The target is the Fe-S cluster assembly protein HesB from Microbispora, or possibly one domain of it: MLTLTDRAVQAIRDLMVGEYLPKRAGLRISALPGEAAGLEFSLVSAPSPGDEVLDRSDVRVFLEPEAAGLLRDRTLDVHTGPGGRPTFQFTPES

The starting binder is a nanobody (VHH), numbered sequentially along its chain: QVQLVESGGGLVQAGGSLRLSCAASGRTSSIKVMGWFRQAPGKEREFVAAIRTIDGSTYYADSVKGRFTISRDNAKNTVYLQMNSLKPEDTAVYYCAASHLMISLIPREEFYQYWGQGTQVTVSS

Folding the sequences together gives this model.
Amino acid sequence: MLTLTDRAVQAIRDLMVGEYLPKRAGLRISALPGEAAGLEFSLVSAPSPGDEVLDRSDVRVFLEPEAAGLLRDRTLDVHTGPGGRPTFQFTPES
Amino acid sequence: QVQLVESGGGLVQAGGSLRLSCAASGRTSSIKVMGWFRQAPGKEREFVAAIRTIDGSTYYADSVKGRFTISRDNAKNTVYLQMNSLKPEDTAVYYCAASHLMISLIPREEFYQYWGQGTQVTVSS
């Protein structure tokens, strides 16, 4: 199961501010068609049928089944690089 | 690793044009989105334009639509920002950025992993 750090939860919360999204909305992670281990990120109003749902307080992450398999035992974190730019990152890196 | 190098910045009169370039090197086959952000002194960094590598879709901030055009040379892993009808409010450091993630959240800087050093654009009135 994908793990979310506190930094990732806060960054997802910040992404959703001002988006006029319904209560069930969240960050969706899905597999890219035709690209092995490729992932796509989007904000969606609700999970799709069959999505794995990760709930953390007021933040939700939805995993398409194929993406859930790719992200098993991974952690979604936020990395702060030189210059203070926060960026989403999976650990351990693939 | 991906490295991004911007060029083409400079001083230009209002109403003029500049073309920025951003050359990507390293593991460039993993890049899914390339684009431009800018930051004026004392202001937050803002999205300017981006292009997706898979289908060539382009995205623009409202403040630059109709004046700026982003394009990509796939063979050279280079993106260009053609800036026309420049205004003093376009004065900023322009940063090239790239993401290895296919994203629907194009204006969100949190999804861009690679950043250039920036190139100064100054538009005099």
């Amino acid at each position: 199961m994908l793990t979310l750090t506190d930094r990732a939860v806060q960054a997802i919360r910040d992404l959703m501010v001002g988006e006029y999204l319904p209560k069930r909305a969240g960050l969706r992670i899905s597999a890219l068609p035709g690209e092995a281990a490729g992932l796509e990120f989007s904000l969606v109003s609700a999970p799709s049928p069959g999505d794995e749902v990760l709930d953390r307080s007021d933040v939700r992450v939805f995993l398409e089944p194929e993406a859930a398999g790719l992200l098993r035992d991974r952690t979604l974190d936020v990395h702060t690089g030189p210059g203070g730019r926060p960026t989403f990152q999976f650990t351990p890196e693939s | 690793q991906v490295q991004l190098v911007e060029s083409g910045g400079g001083l230009v009169q209002a109403g003029g044009s500049l073309r920025l370039s951003c050359a990507a090197s390293g593991r460039t086959s993993s890049i899914k989105v390339m684009g431009w952000f800018r930051q004026a002194p004392g202001k937050e960094r803002e999205f300017v334009a981006a292009i997706r590598t898979i289908d060539g879709s382009t995205y623009y901030a409202d403040s630059v639509k109709g004046r700026f055009t982003i394009s990509r040379d796939n063979a050279k892993n280079t993106v260009y920002l053609q800036m026309n009808s420049l205004k003093p409010e376009d004065t900023a450091v322009y940063y090239c950025a790239a993401s290895h993630l296919m994203i629907s959240l194009i204006p969100r800087e949190e999804f861009y992993q690679y950043w250039g050093q920036g190139t100064q654009v100054t538009v005099s009135s």

The site on the target takes in the strand from Leu39 to Leu43 and further strand residues, including Val78, Arg85 to Phe88, and Phe90. Helical residues such as Leu15 and loop residues such as Glu19, Leu32 and Glu35 complete it. All structures and binding outcomes here come from computation, not experiment. Each mutant is compared with the parent sequence, meaning the best design so far. Initially this is the starting nanobody, which cannot be placed on the target with confidence.

I103L+F111I changes two hydrophobic residues in the binder's CDR3, neither of which has reliable contacts. The mutant is a poorer predicted binder. It also lacks a dependable pose, so the loss cannot be traced to either change.

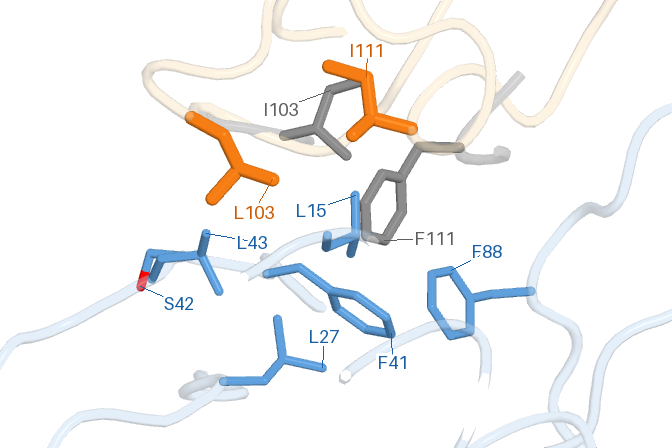
I103L+F111I near target Leu15, Phe41, Leu43 and Phe88, with old side chains in gray, new ones in orange and target residues in blue. Here and below, any dashes link polar atoms that lie close in one sampled model; some don't hold up in repeat predictions, and the text doesn't count them.

M102W puts a large indole in place of a flexible CDR3 methionine with no established partner. The change is predicted to be neutral. Trp102 has no trustworthy placement either, and methionine stays.

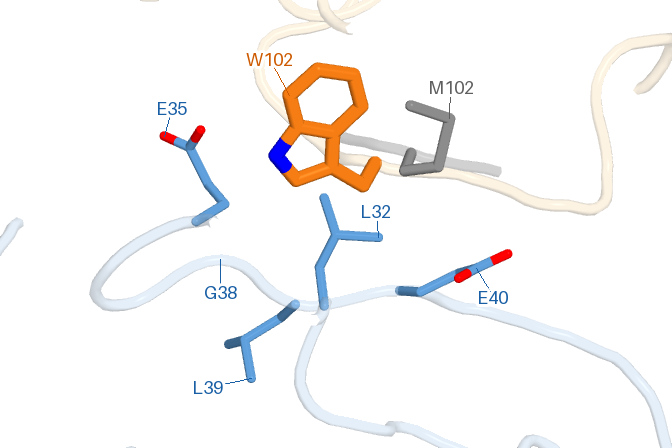
M102W with target Leu32, Glu35, Leu39 and Glu40.

Y112G strips the side chain from a CDR3 tyrosine whose contacts are unknown. Predicted affinity falls. The pose remains uncertain, though losing the ring and freeing the backbone could plausibly make the loop less ordered.

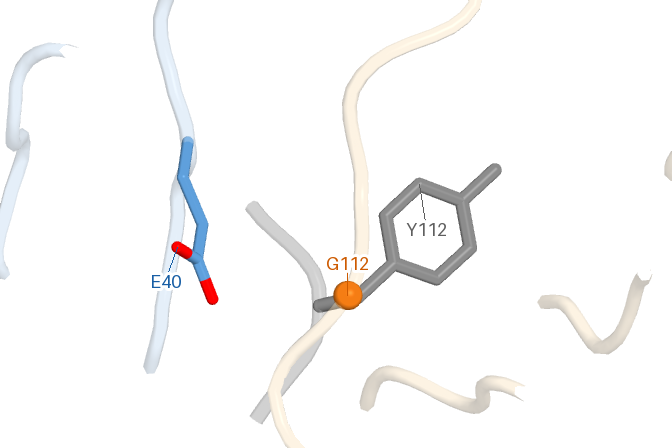
Y112G near target Glu40, with the old binder laid onto the new pose.

S104G removes the small polar side chain of CDR3 Ser104, which has no assignable contacts. The calculation is indifferent to the change. With the binding mode still unresolved, this says little about the hydroxyl's value.

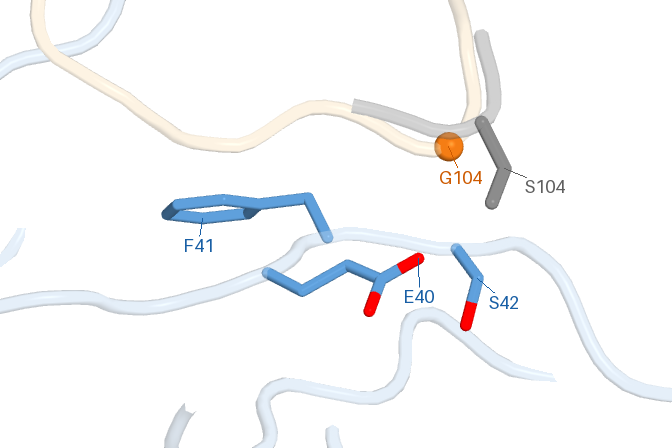
S104G beside target Glu40, Phe41 and Ser42.

S104F gives the same serine a bulky aromatic replacement. Predicted affinity is essentially unchanged. No convincing pose emerges, and the parent sequence keeps Ser104.

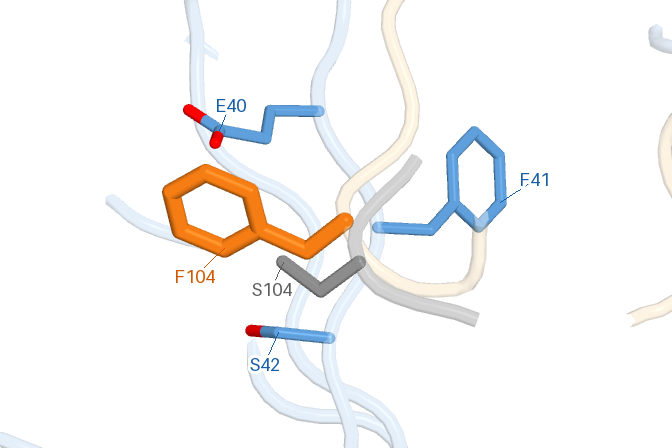
S104F beside target Glu40, Phe41 and Ser42.

Y112R exchanges the binder's Tyr112, still without known partners, for a long cationic residue. This is disfavored by the calculation. There are no reliable contacts to interpret, but glycine and arginine both trailing tyrosine suggests that the ring is useful.

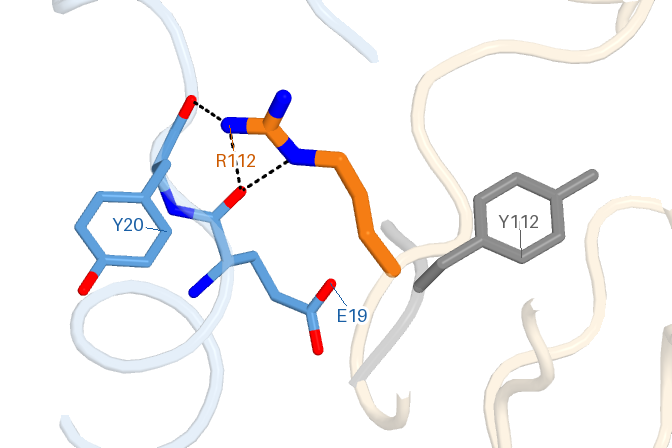
Y112R near target Glu19 and Tyr20, with the old binder laid onto the new pose.

L101H+E110D makes one CDR3 residue more polar and shortens an acidic one. Neither original side chain has a defined place on the target. The pair is predicted to be deleterious. The complex is again too uncertain to show why, or which change is responsible.

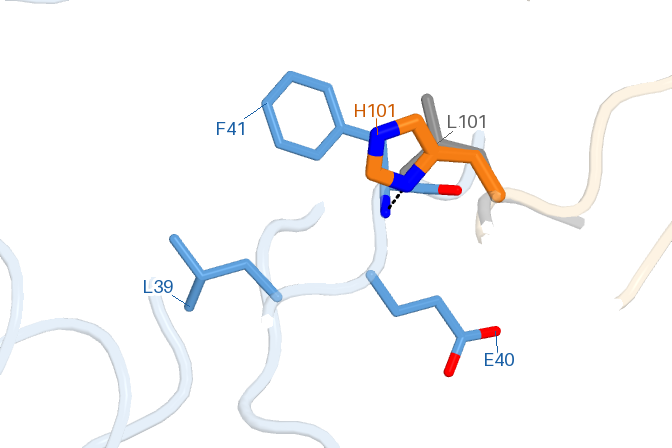
The L101H change near target Leu39, Glu40 and Phe41, with the old binder laid onto the new pose.

M102Y tries another aromatic residue at the binder's Met102, whose contacts remain undefined. The predicted effect is neutral. Like tryptophan, tyrosine leaves the pose unsettled and is not retained.

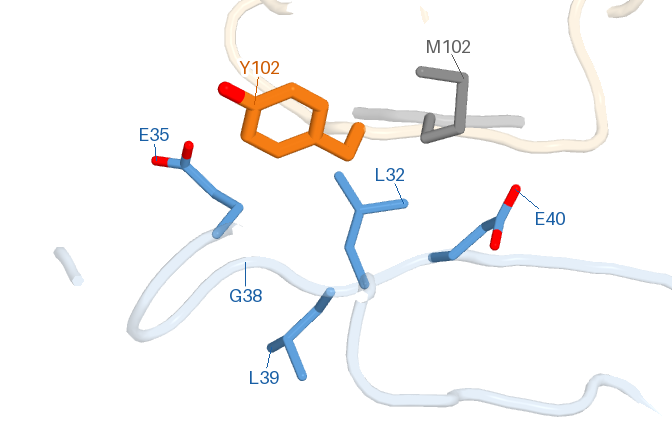
M102Y with target Leu32, Glu35, Leu39 and Glu40.

M102G removes that methionine's side chain altogether. The mutant is a better predicted binder and becomes the parent sequence. A credible pose now appears, in which Gly102 forms backbone-to-backbone hydrogen bonds with target Leu39 and Phe41, much as neighboring strands pair in a sheet. The loop may reach this arrangement more readily with glycine than with methionine or a large ring, although main-chain contacts alone do not establish why.

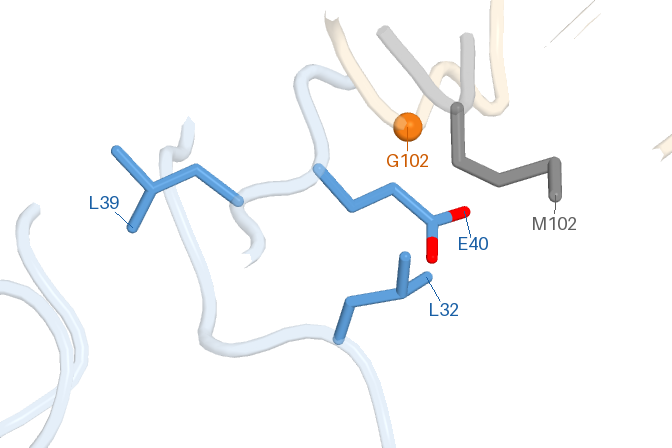
M102G with target Leu32, Leu39 and Glu40.

I54R introduces a positive charge in CDR2, where Ile54 rests against target Glu35. The calculation disfavors it, and isoleucine stays. Arg54 does form a salt bridge with Glu35. An ion pair on an exposed loop competes with water, so it may be worth less than the isoleucine packing it replaces.

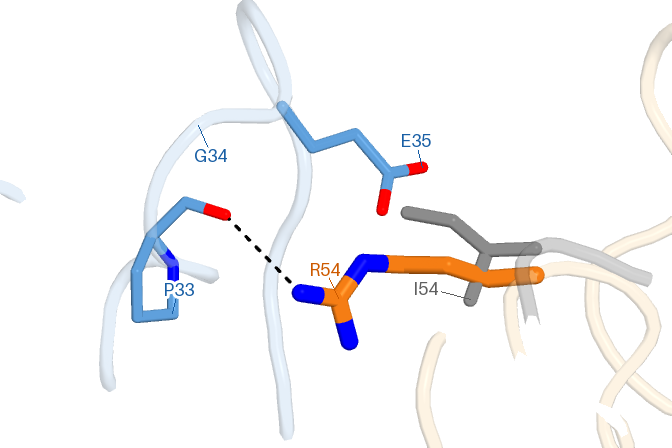
I54R beside target Pro33, Gly34 and Glu35.

E110V+Y112F makes two CDR3 positions less polar. Glu110 lies against target Pro86 and Phe88 and shares a backbone hydrogen bond with Phe88, while Tyr112 only grazes target Thr87. Predicted affinity rises sharply, and both changes enter the parent sequence. Val110 keeps the backbone bond and packs against Thr87 and Phe88, and Phe112 makes a backbone hydrogen bond to Thr87. Elsewhere, binder Trp115 settles against target Arg85, binder Glu109 loses its packing and salt bridge with that arginine, and binder Leu101 loses contact with target Phe90. Valine is nonpolar and favors extended backbones, so it plausibly suits this strand better than glutamate, but the credit cannot be divided between the two changes.

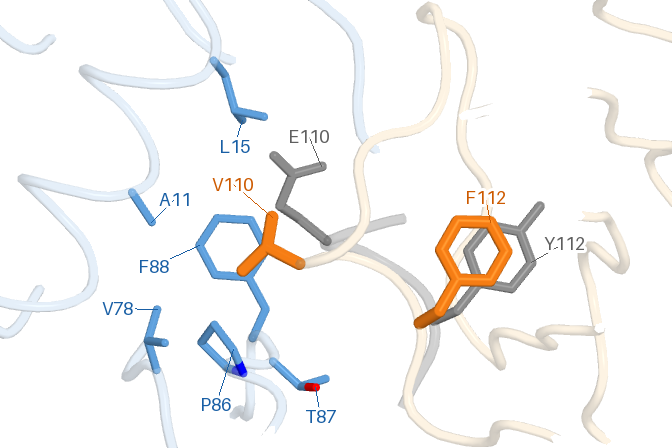
E110V+Y112F with target Leu15, Val78, Pro86, Thr87 and Phe88.

V110A trims two methyl groups from the binder valine that touches target Thr87 and Phe88. The result is a far poorer predicted binder. Ala110 retains the backbone bond and some contact with Phe88 but no longer packs against Thr87. The hydrogen bond alone appears insufficient, and the branched side chain probably both fills space and steadies the strand pairing.

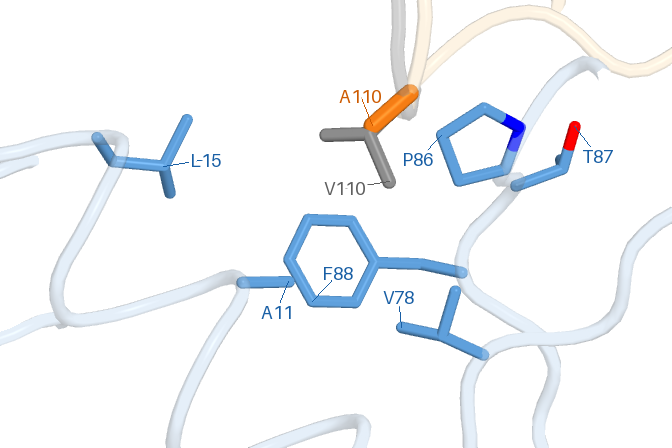
V110A with target Leu15, Val78, Thr87 and Phe88.

S104Y enlarges a binder serine that now hydrogen-bonds to target Glu40 and to the backbone of Phe41, in addition to pairing with Phe41 through its own main chain. The change is predicted to be deleterious. Tyr104 preserves the main-chain pairing and lies against Glu40 and Ser42, but the other two hydrogen bonds disappear. Binder Glu109 regains its salt bridge with target Arg85, without rescuing the mutant. A short hydroxyl seems well matched to this polar spot once the loop is seated, which may explain why glycine and phenylalanine made no difference while the pose was unresolved.

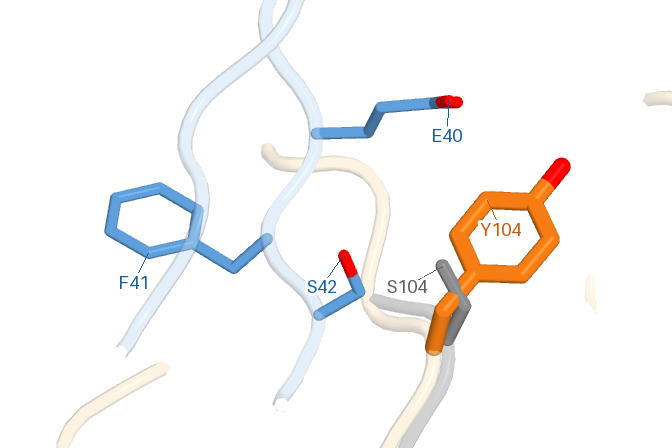
S104Y beside target Glu40, Phe41 and Ser42.

G102L restores a side chain to the binder residue whose backbone pairs with target Leu39 and Phe41. Predicted affinity holds about level, and the parent sequence keeps glycine. Leu102 maintains both backbone bonds and adds packing against target Leu32 and Glu40. However, binder Lys32 stops packing against target Glu35, and binder Arg52 loses its salt bridge to target Glu40. The gains and losses may cancel. Glycine is thus not essential in this background, and the earlier benefit of M102G cannot simply mean that there is no room for a side chain.

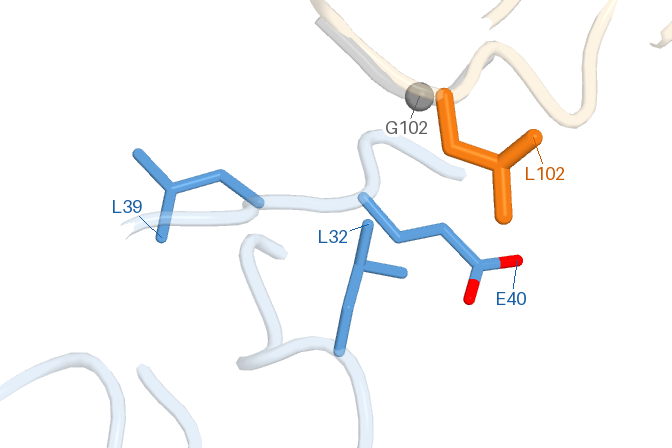
G102L with target Leu32, Leu39 and Glu40.

L105W+R108Y places two aromatic residues in CDR3. Leu105 packs against target Phe41 and Leu43, while Arg108 lies on target Leu15, hydrogen-bonds to its backbone and forms a salt bridge with Glu19. This mutant is disfavored by the calculation. Trp105 touches Ser42 and Leu43 but not Phe41. Tyr108 still packs on Leu15, and it touches and hydrogen-bonds to Glu19, but the ion pair and the bond to Leu15 are gone. Binder Ser104 gains packing with target Glu40, and at target Arg85 the Glu109 salt bridge returns as the Trp115 contact is lost. Poorer hydrophobic fit at 105, weaker polar anchoring at 108, or both could account for the result.

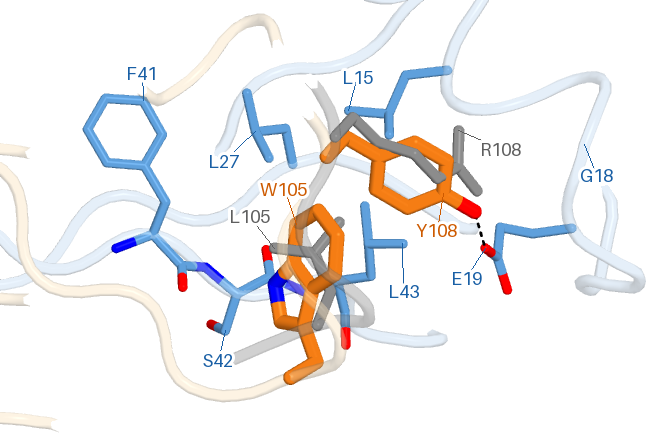
L105W+R108Y with target Leu15, Glu19, Phe41, Ser42 and Leu43.

L101F puts an aromatic ring in place of the CDR3 leucine that contacts target Phe41. The change is predicted to be beneficial and joins the parent sequence. Phe101 keeps the Phe41 contact and also reaches target Phe90, which leucine had stopped touching after E110V+Y112F. The larger, flat side chain probably covers this aromatic patch more completely.

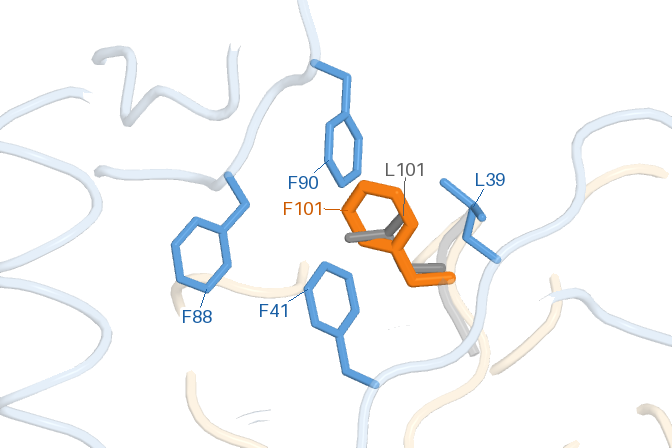
L101F among target Leu39, Phe41, Phe88 and Phe90.

F112D substitutes a small acid for the binder phenylalanine that makes a backbone hydrogen bond to target Thr87. Predicted affinity falls steeply. The mutant can no longer be positioned reliably, a larger effect than that single contact explains. Together with the glycine and arginine results, this suggests that an aromatic ring here supports the binding conformation of CDR3.

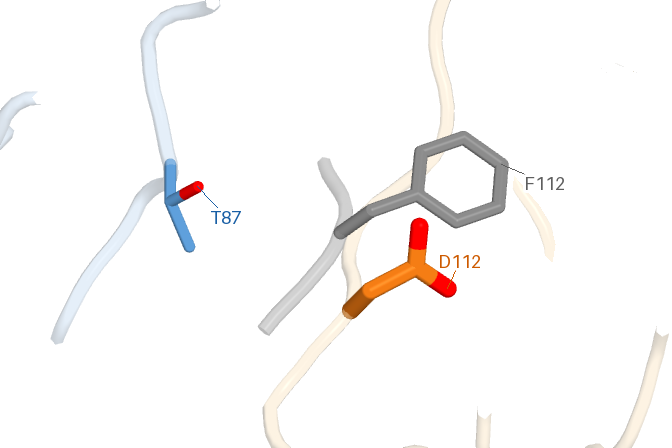
F112D beside target Thr87.

The best design overall carries L101F+M102G+E110V+Y112F. It is a far better predicted binder than the starting nanobody, and its interface is modelled with confidence.

Its sequence is: QVQLVESGGGLVQAGGSLRLSCAASGRTSSIKVMGWFRQAPGKEREFVAAIRTIDGSTYYADSVKGRFTISRDNAKNTVYLQMNSLKPEDTAVYYCAASHFGISLIPREVFFQYWGQGTQVTVSS

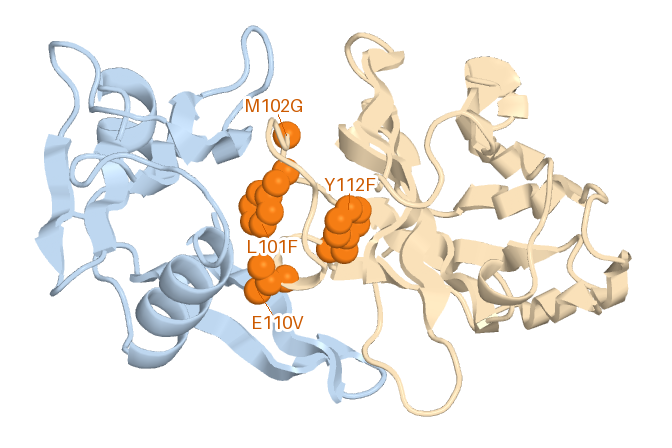
The whole final complex, with the target in pale blue, the binder in pale orange and the side chains that differ from the start as orange spheres.

For this target, the predictions favor a CDR3 that pairs its backbone with two strands. Binder positions 102 and 104 engage target Leu39 and Phe41, while 110 and 112 engage Phe88 and Thr87. Hydrophobic side chains complete the fit. Phenylalanine is preferred to leucine at 101, against target Phe41 and Phe90. Valine is strongly preferred to alanine at 110, where in the final model it touches target Val78, Thr87 and Phe88. Position 112 is best kept aromatic. Binder Leu105, on target Phe41 and Leu43, and binder Phe111, on target Leu15, Phe41 and Phe88, look worth keeping, although neither was changed alone.

The favored polar arrangement has serine at 104 bonding to target Glu40, and glycine at 102, with leucine tolerated there. The acidic parts of the site meet basic binder residues: Arg108 pairs with Glu19, Lys32 with Glu35 and Arg52 with Glu40, though their individual contributions are untested. Framework Trp115 and Arg45 both pack against target Arg85, the latter bringing like charges close together.

The predictions argue against shrinking Val110, putting glycine or a charge at 112, replacing Ser104 with tyrosine, or installing tryptophan at 105 together with tyrosine at 108. They also discourage valuing a salt bridge for its own sake, since binder Arg54 gains one in a poorer predicted binder and binder Glu109 loses one in a much better one.